Target, an RNA polymerase sigma subunit from Porphyromonas: MDPVNSEQIIASLLGSDPEKAFQQIYELYARRLLGVAFRYVGDREVAKDLFQEAICKAYKARNTFKYQREGSLIAWLKRIMINECINHLKSFHVRMVDRYDEEQQRAEEVPQDEEVGWLAQLDNDLLMEMIAGLPDGYRVVLNMYVIEGFSHKEIAARLGIKERSSSSQYHRAKLELKRRIEQWIKEQE

Starting binder, a 66-residue minibinder: SDILKKKTEAEIVKFNQELYAIVLKRLNEVRASDDFASPDAKLREIFKLQDQLQVFHVVIDILKPN

A model of the two together, with the target as the first chain:
């Protein structure tokens, strides 16, 4: 017999007891979904607002969800959250960055102490903070391309930009995130 | 200074690829296991492993040559 799957239990509740289902969704997924929003929008208060919007939309659309396998529920919830983030960023009329602002980065300073070398490993929370700290245009394209796996054609269509602009923004985002990761590695021991 | 600062991007990528393979194997073992105290405990371990895989994937993608 297969082990009990929390997502399968929650999925069975979506139709019969949606209030209980969403209580469990909140308990299991809120931190993860907030993290997704934060890495897209770079602002914790905006991320909280988008999370509430996403949960409301998921509740209204709950009868459209079809459980297929472990991971189906979180994938469905993430899709709703990401769509809220993209719509927010698109409606905010975020320009893809031509303007370069180098002075923000000079505020960085030396770490307090040594750490175990890079064997301590970059954790997910730190990575999300580095991504959240990228300029807005770089951040959205990097999230969509690297983490979500959208092609530049798909990103261009979703954001209303040219495919070449998506590629250019990704390249700039890659260079900046690479710099931040390399600095973190250098600081490790 | 110090020899530890000479790690190449290729070495970092290779290390993260090896970690990805190890953690992916562990994730598959966890999914097949019923030795957890509760379904919630199992799901939280799955999330932890998936978060680790995401980190390795991003590092590999960002640092690998085009």
């Amino acid at each position: 017999m297969d082990p009990v799957n929390s997502e399968q239990i929650i999925a069975s509740l979506l139709g019969s007891d949606p209030e209980k289902a969403f209580q469990q969704i909140y308990e299991l997924y809120a931190r993860r979904l907030l993290g997704v929003a934060f890495r897209y929008v770079g602002d914790r208060e905006v991320a909280k607002d988008l999370f509430q919007e996403a949960i409301c939309k998921a509740y209204k659309a709950r009868n459209t969800f079809k459980y297929q396998r472990e991971g189906s529920l979180i994938a469905w919830l993430k899709r709703i959250m990401i769509n809220e983030c993209i719509n927010h960023l698109k409606s905010f009329h975020v320009r893809m960055v031509d303007r370069y602002d180098e002075e923000q980065q000079r505020a960085e300073e030396v770490p307090q102490d040594e750490e175990v070398g890079w064997l301590a490993q970059l954790d997910n929370d730190l990575l999300m903070e580095m991504i959240a700290g990228l300029p807005d245009g770089y951040r959205v394209v990097l999230n969509m391309y690297v983490i979500e796996g959208f092609s530049h054609k798909e990103i261009a269509a979703r954001l209303g930009i040219k495919e070449r602009s998506s590629s250019s923004q990704y390249h700039r985002a890659k260079l900046e995130l690479k710099r931040r990761i390399e600095q973190w590695i250098k600081e490790q021991e | 200074s110090d020899i530890l600062k000479k790690k190449t991007e290729a070495e970092i990528v290779k290390f993260n690829q090896e970690l990805y393979a190890i953690v992916l194997k562990r994730l598959n073992e966890v999914r097949a296991s019923d030795d957890f105290a509760s379904p919630d405990a199992k799901l939280r371990e799955i999330f932890k492993l998936q978060d680790q895989l995401q980190v390795f994937h991003v590092v590999i993608d960002i640092l690998k040559p085009n």

The binder's second helix runs from target Ser6, Leu28, Tyr29 and Arg32, past Asn124, Leu127 and Val146, to Lys174 and Lys178. Its first helix meets target Trp118, Leu119 and Ile185.

Structures and outcomes alike come from computation, not measurement. Substitutions are in the binder, and their contact partners belong to the target. Each mutant is compared with the baseline, the best design so far.

## Mutant 1

Problem: Lysine in place of Glu11 and threonine in place of Asp61 would impair recognition. True?

Solution: Not true; predicted recognition improves greatly, and both carry forward. Thr61 keeps touching Val146 but loses aspartate's hydrogen bond to Tyr170. Position 11 has no steady contact either way, while binder Lys5 gains a salt bridge to Glu182. Shedding negative charge may help, but neither substitution is isolated.

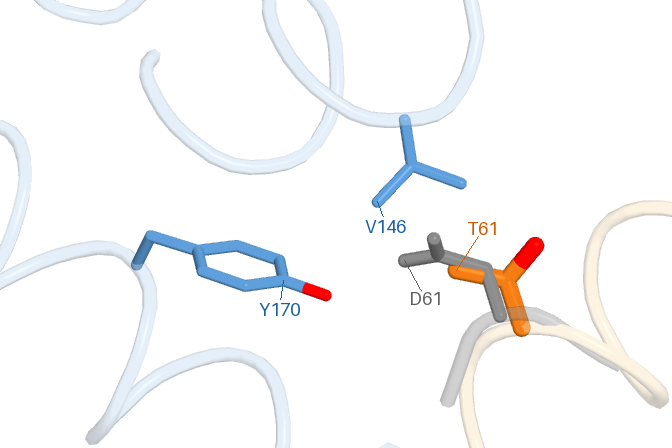
Threonine (orange) in place of Asp61 (gray), with target Val146 and Tyr170 (blue). Each close-up shows one of several predicted models, with close polar atoms joined by dashes; only those that persist from model to model count as bonds in the text.

## Mutant 2

Problem: Are glycine in place of Pro39 and glutamate in place of Asp40 likely to harm binding?

Solution: No, they are predicted neutral, and the baseline stays. Both positions, at the start of helix 2, lose hydrogen bonds to Ser6, suggesting these bonds contribute little.

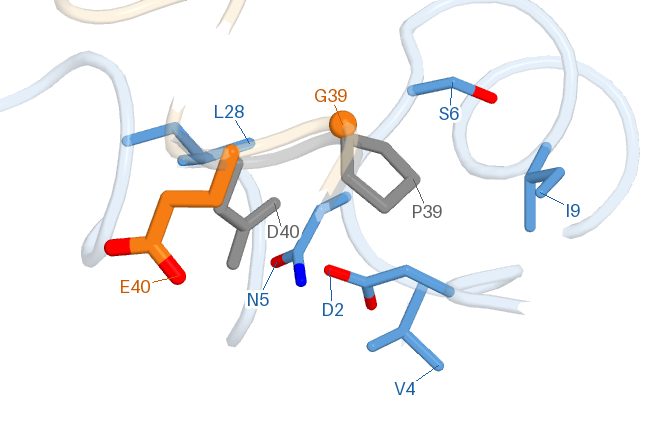
Substitutions to Gly39 and Glu40, with target Asn5, Ser6 and Leu28.

## Mutant 3

Problem: Does phenylalanine in place of both Arg44 and Ile62 outperform the baseline?

Solution: No, it is predicted to underperform badly, with no reliable placement. Arg44 only grazes the target, whereas Ile62 nestles among Lys174, Leu177, Lys178 and Ile181, where a ring may be too bulky.

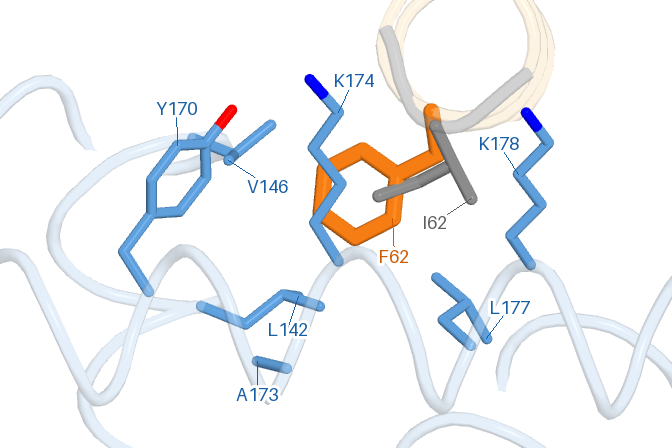
Phenylalanine in place of Ile62, with target Lys174, Leu177 and Lys178.

## Mutant 4

Problem: Lysine in place of Asp51, alanine in place of Val58, arginine in place of Asn66: gain, loss, or wash?

Solution: A large predicted loss, leaving the complex uncertain. In the baseline, Asp51 pairs with Arg32, Val58 touches Leu127 and Ile147, and terminal Asn66 hydrogen-bonds to Lys174. Charge repulsion and lost packing could both contribute.

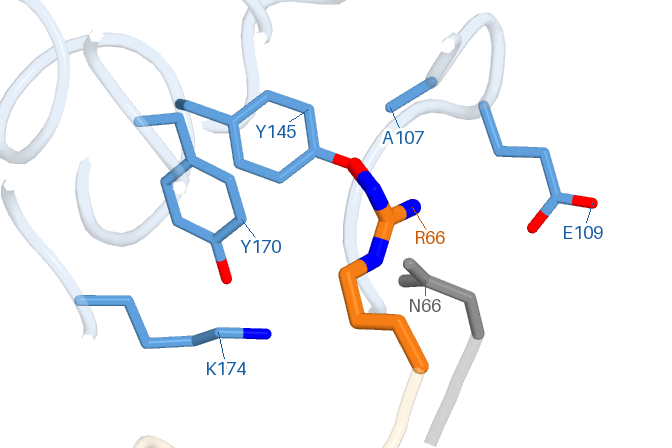
Arginine in place of Asn66, with target Glu109 and Lys174.

## Mutant 5

Problem: Can phenylalanine in place of Leu43 and alanine in place of Gln54 be regarded as beneficial?

Solution: No, they are predicted to be very detrimental, and no dependable arrangement emerges. The ring may crowd leucine's site against Leu28 and Tyr29, while alanine cannot reproduce glutamine's hydrogen bond to Asn124.

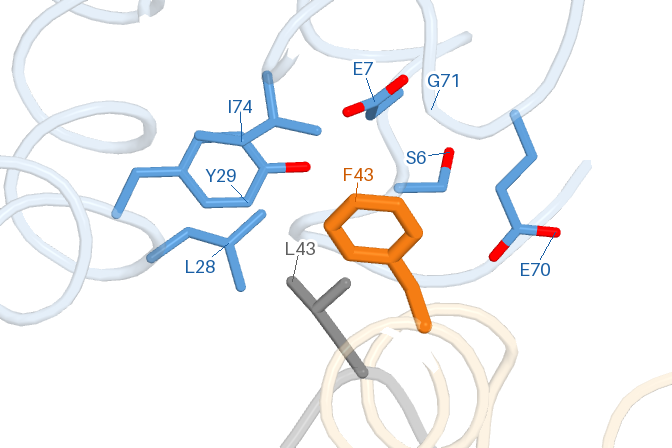
Phenylalanine in place of Leu43, with target Ser6, Leu28 and Tyr29.

## Mutant 6

Problem: With isoleucine in place of Arg44 and phenylalanine in place of Leu63, does binding go down?

Solution: No, predicted binding goes up, and both enter the baseline. At the end of helix 2, Phe63 reaches beyond leucine's partner Lys178 to Ile181 and Glu182. Ile44 gives up arginine's glancing contacts. Broader packing may explain the gain, though either substitution could be responsible.

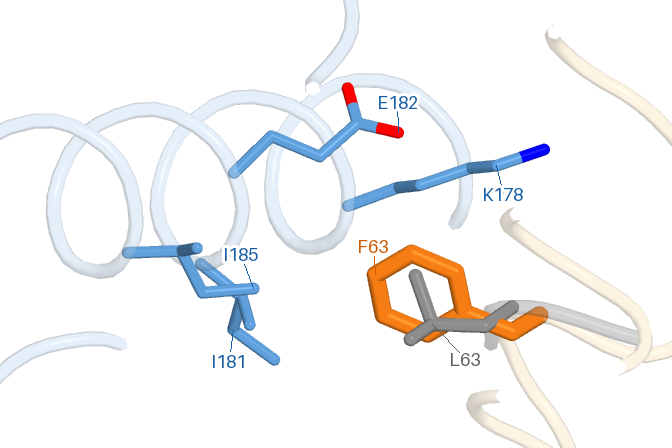
Phenylalanine in place of Leu63, with target Lys178, Ile181 and Glu182.

## Mutant 7

Problem: Arginine in place of Glu9 and leucine in place of Phe63 would impair recognition. True?

Solution: Not true; predicted recognition stays steady, and neither is kept. In helix 1, position 9 trades a salt bridge with Lys178 for one with Glu182, retaining a like-charged neighbour either way. Leu63 still touches Lys178 and Ile181.

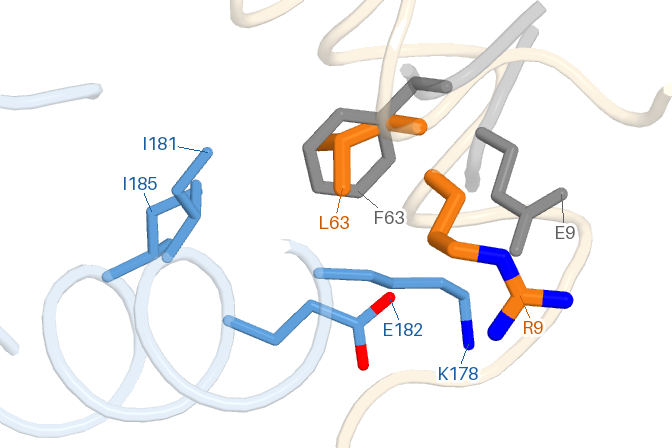
Substitutions to Arg9 and Leu63, with target Lys178, Ile181 and Glu182.

## Mutant 8

Problem: Are leucine in place of Asp40 and lysine in place of Phe47 likely to harm binding?

Solution: Yes, harm is predicted. Phe47, in helix 2, lies against Tyr29 and Arg32; lysine loses the tyrosine and puts positive charge beside the arginine, a plausible penalty. Leu40 also forfeits hydrogen bonds to Ser6.

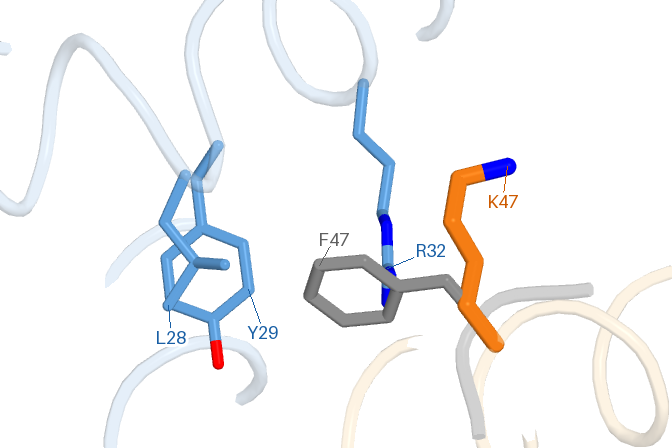
Lysine in place of Phe47, with target Tyr29 and Arg32.

## Mutant 9

Problem: Do serine in place of Lys5, arginine in place of Glu9 and arginine in place of Ile44 outperform the baseline?

Solution: No, the designs are predicted to perform alike, so the baseline stands. Ser5 gains a hydrogen bond to Asp113, perhaps offset by Arg9 facing Lys178 without a salt bridge. Arg44 merely brushes Glu27 and Leu28.

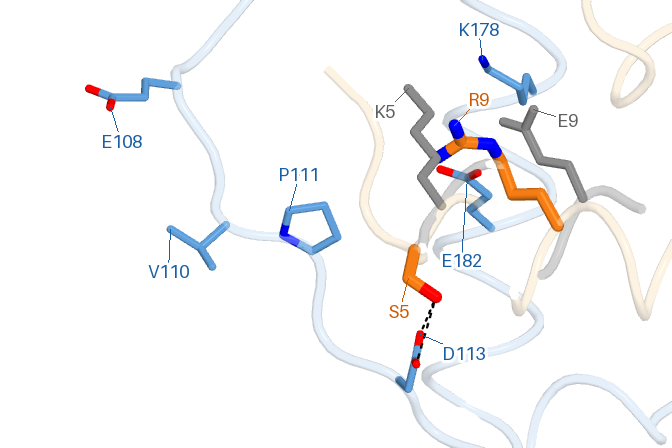
Substitutions to Ser5 and Arg9, with target Asp113, Lys178 and Glu182.

## Mutant 10

Problem: Lysine in place of Ile12, asparagine in place of Gln54: gain, loss, or wash?

Solution: A predicted loss. The shorter Asn54 misses glutamine's hydrogen bond to Asn124. Lys12 swaps a faint Ile185 contact for Trp118 packing and a Glu182 salt bridge, apparently without compensating.

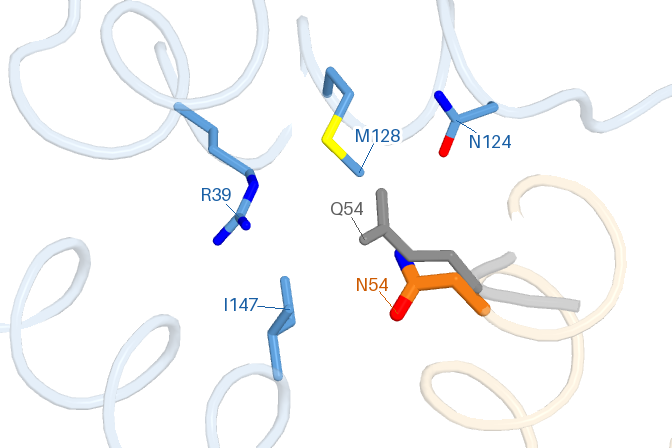
Asparagine in place of Gln54, with target Asn124, Met128 and Ile147.

## Mutant 11

Problem: Can serine in place of Lys5, arginine in place of Glu9 and leucine in place of Phe63 be regarded as beneficial?

Solution: Yes, a benefit is predicted, and all three carry forward. Ser5 hydrogen-bonds to Asp113, Arg9 pairs with Glu182, and Leu63 retains Lys178 and Ile181. In the binder's N-terminal loop, Asp2 and Ile3 gain Lys178 and Arg179 respectively. Only Ser5 distinguishes this from mutant 7, yet mutant 9 also has it, so its benefit seems to depend on context.

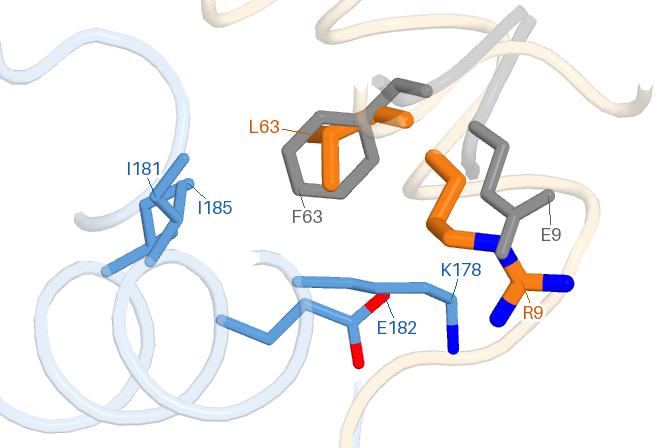
Substitutions to Arg9 and Leu63, with target Lys178, Ile181 and Glu182.

## Mutant 12

Problem: With glutamate in place of Asp40 and glycine in place of Ile46, does binding go down?

Solution: No, predicted binding holds steady; neither is kept. Glu40 preserves Leu28 packing and the backbone bond to Ser6, and Ile46 has only a marginal Glu70 contact to lose.

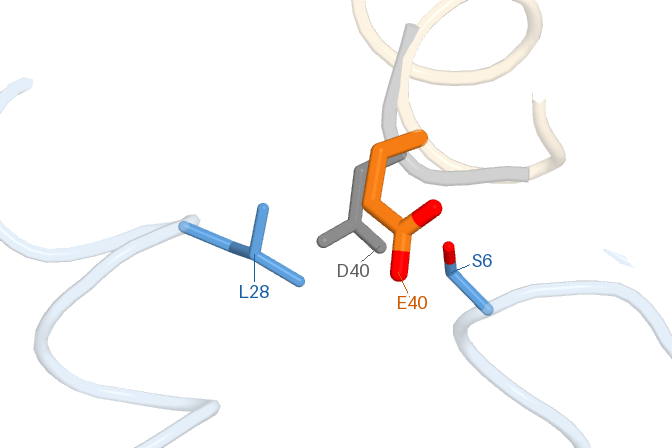
Glutamate in place of Asp40, with target Ser6 and Leu28.

## Mutant 13

Problem: Alanine in place of Leu4, threonine in place of Ser5 and methionine in place of Phe47 would impair recognition. True?

Solution: True, predicted recognition is severely impaired. Position 4 releases Glu182 and Ile185, position 5 releases Asp113, and the binder shifts. Met47 retains Tyr29 and Arg32, so the detached loop seems the likelier cause.

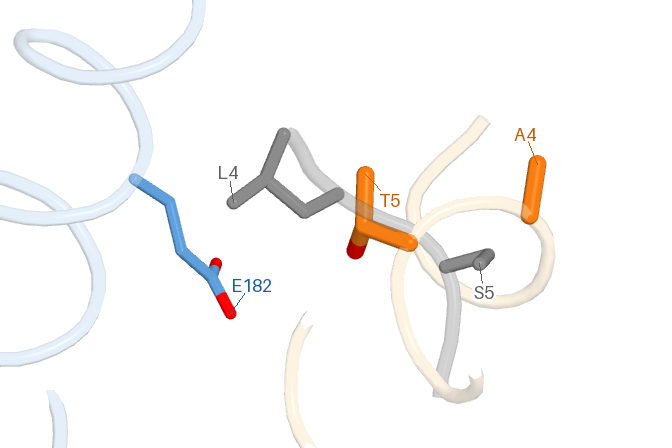
Substitutions to Ala4 and Thr5, with target Glu182 and the old binder overlaid on the new pose.

## Mutant 14

Problem: Are tryptophan in place of His57 and tyrosine in place of Lys64 likely to harm binding?

Solution: Yes, great harm is predicted, with no trustworthy complex to inspect. His57 hydrogen-bonds to the backbone of Val146, and the backbone of Lys64 to Lys174. Large rings may disrupt these close approaches.

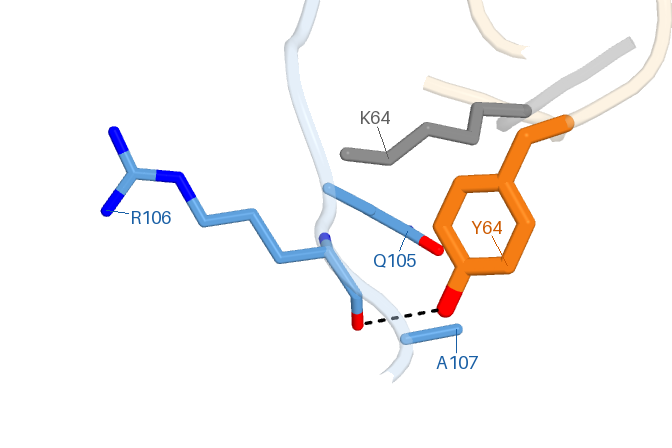
Tyrosine in place of Lys64, with target Gln105, Arg106 and Ala107.

## Mutant 15

Problem: Do serine in place of Val55 and leucine in place of Ile62 outperform the baseline?

Solution: No, they are predicted to fall far short. Ser55 exchanges valine's packing against Leu122, Asn124 and Leu127 for hydrogen bonds to the target backbone, and Leu62 loses Ile181. The polar bonds apparently cannot replace the hydrophobic fit.

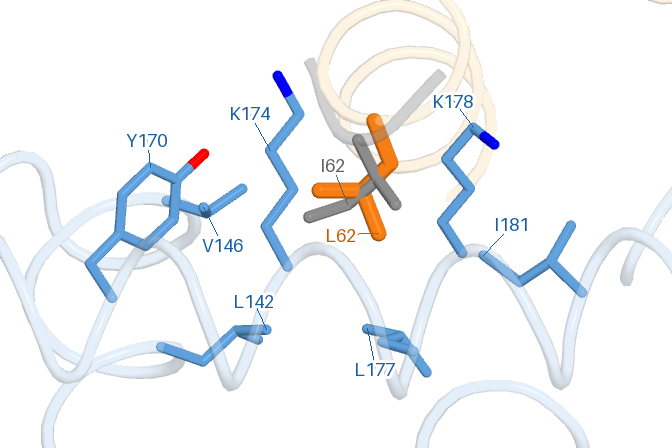
Leucine in place of Ile62, with target Lys174, Leu177 and Ile181.

## Mutant 16

Problem: Histidine in place of Leu4, methionine in place of Val55: gain, loss, or wash?

Solution: A large predicted loss. His4 lets go of Glu182 and Ile185, Met55 trades Leu122 for Asp123, and the binder moves. A lost loop anchor, extra length at position 55, or both could explain it.

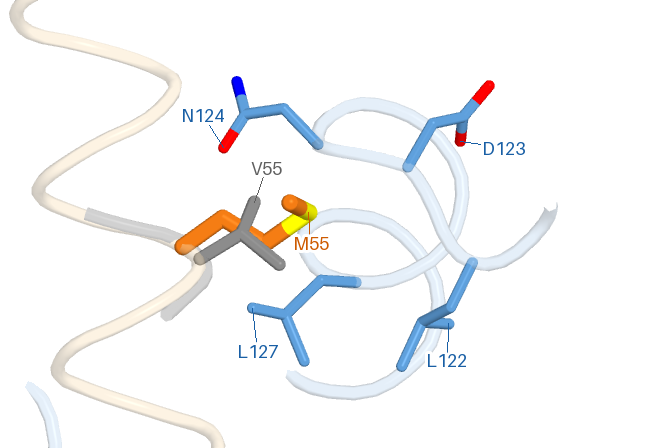
Methionine in place of Val55, with target Leu122, Asp123, Asn124 and Leu127.

## Mutant 17

Problem: Can glutamine in place of both Phe15 and Leu19, with glutamate in place of Asp40, be regarded as beneficial?

Solution: No, they are predicted to be inconsequential and are not kept. Helix 1 loses Trp118, Leu119 and Gln121, and Glu40 loses Ser6. The contacts do not explain why this costs so little.

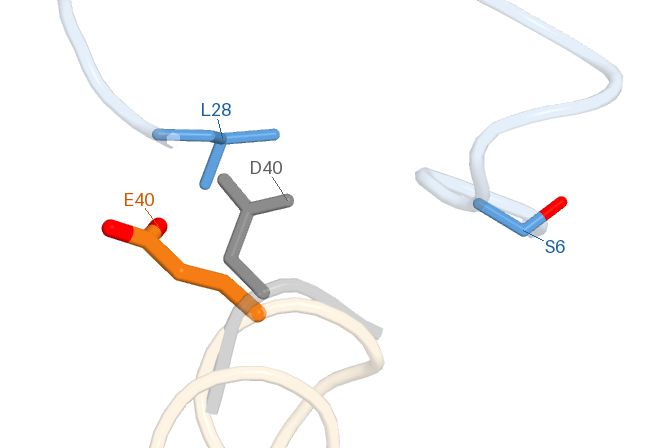
Glutamate in place of Asp40, with target Ser6 and Leu28.

## Mutant 18

Problem: With lysine in place of Asp34, glycine in place of Pro39 and glutamate in place of Asp40, does binding go down?

Solution: No, predicted binding holds steady, and the baseline stays. Lys34, between the helices, gains a salt bridge to target Asp2. Gly39 sheds proline's packing but, like Glu40, keeps a backbone bond to Ser6. This region again appears tolerant.

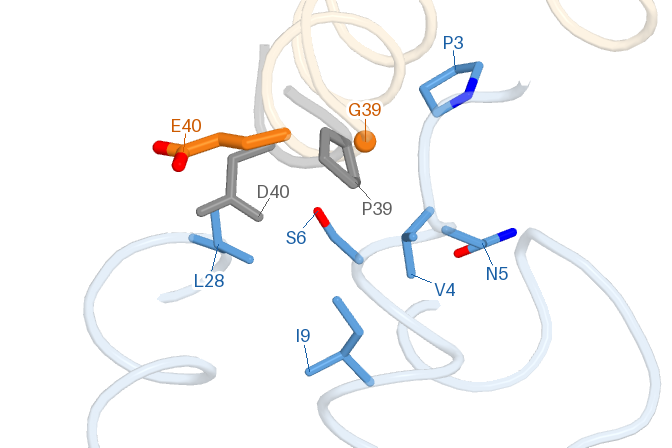
Substitutions to Gly39 and Glu40, with target Asn5, Ser6 and Leu28.

## What the target wants

The best design overall is mutant 11: SDILSKKTRAKIVKFNQELYAIVLKRLNEVRASDDFASPDAKLIEIFKLQDQLQVFHVVITILKPN

It carries Ser5, Arg9, Lys11, Ile44 and Thr61, and is predicted to bind far better than the start, with a confidently modelled interface.

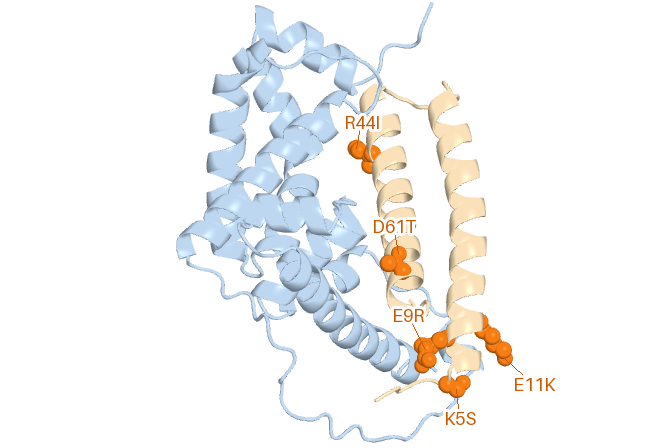
The final complex, with the target pale blue, the binder pale orange and substituted side chains as orange spheres.

The predictions favor a closely fitted second helix, although grouped substitutions make individual roles inferences. Its hydrophobic contacts come from Leu43 and Phe47 against target Tyr29, Val55 and Val58 against Leu127, and Ile62 against Leu177 and Ile181. Position 63 accepts leucine or phenylalanine. Its polar contacts call for an acid at 51 facing Arg32, glutamine's reach at 54 for Asn124, and histidine at 57 for the Val146 backbone.

They also favor an anchored N-terminal loop, with hydrophobic Leu4 against target Ile185 and small, polar Ser5 beside Asp113. Binder positions 15, 19, 34, 39, 40 and 46 appear more forgiving. Avoid larger rings at 43, 57, 62 and 64, positive charge facing target Arg32, and changes of size or polarity at 4, 55 and 58.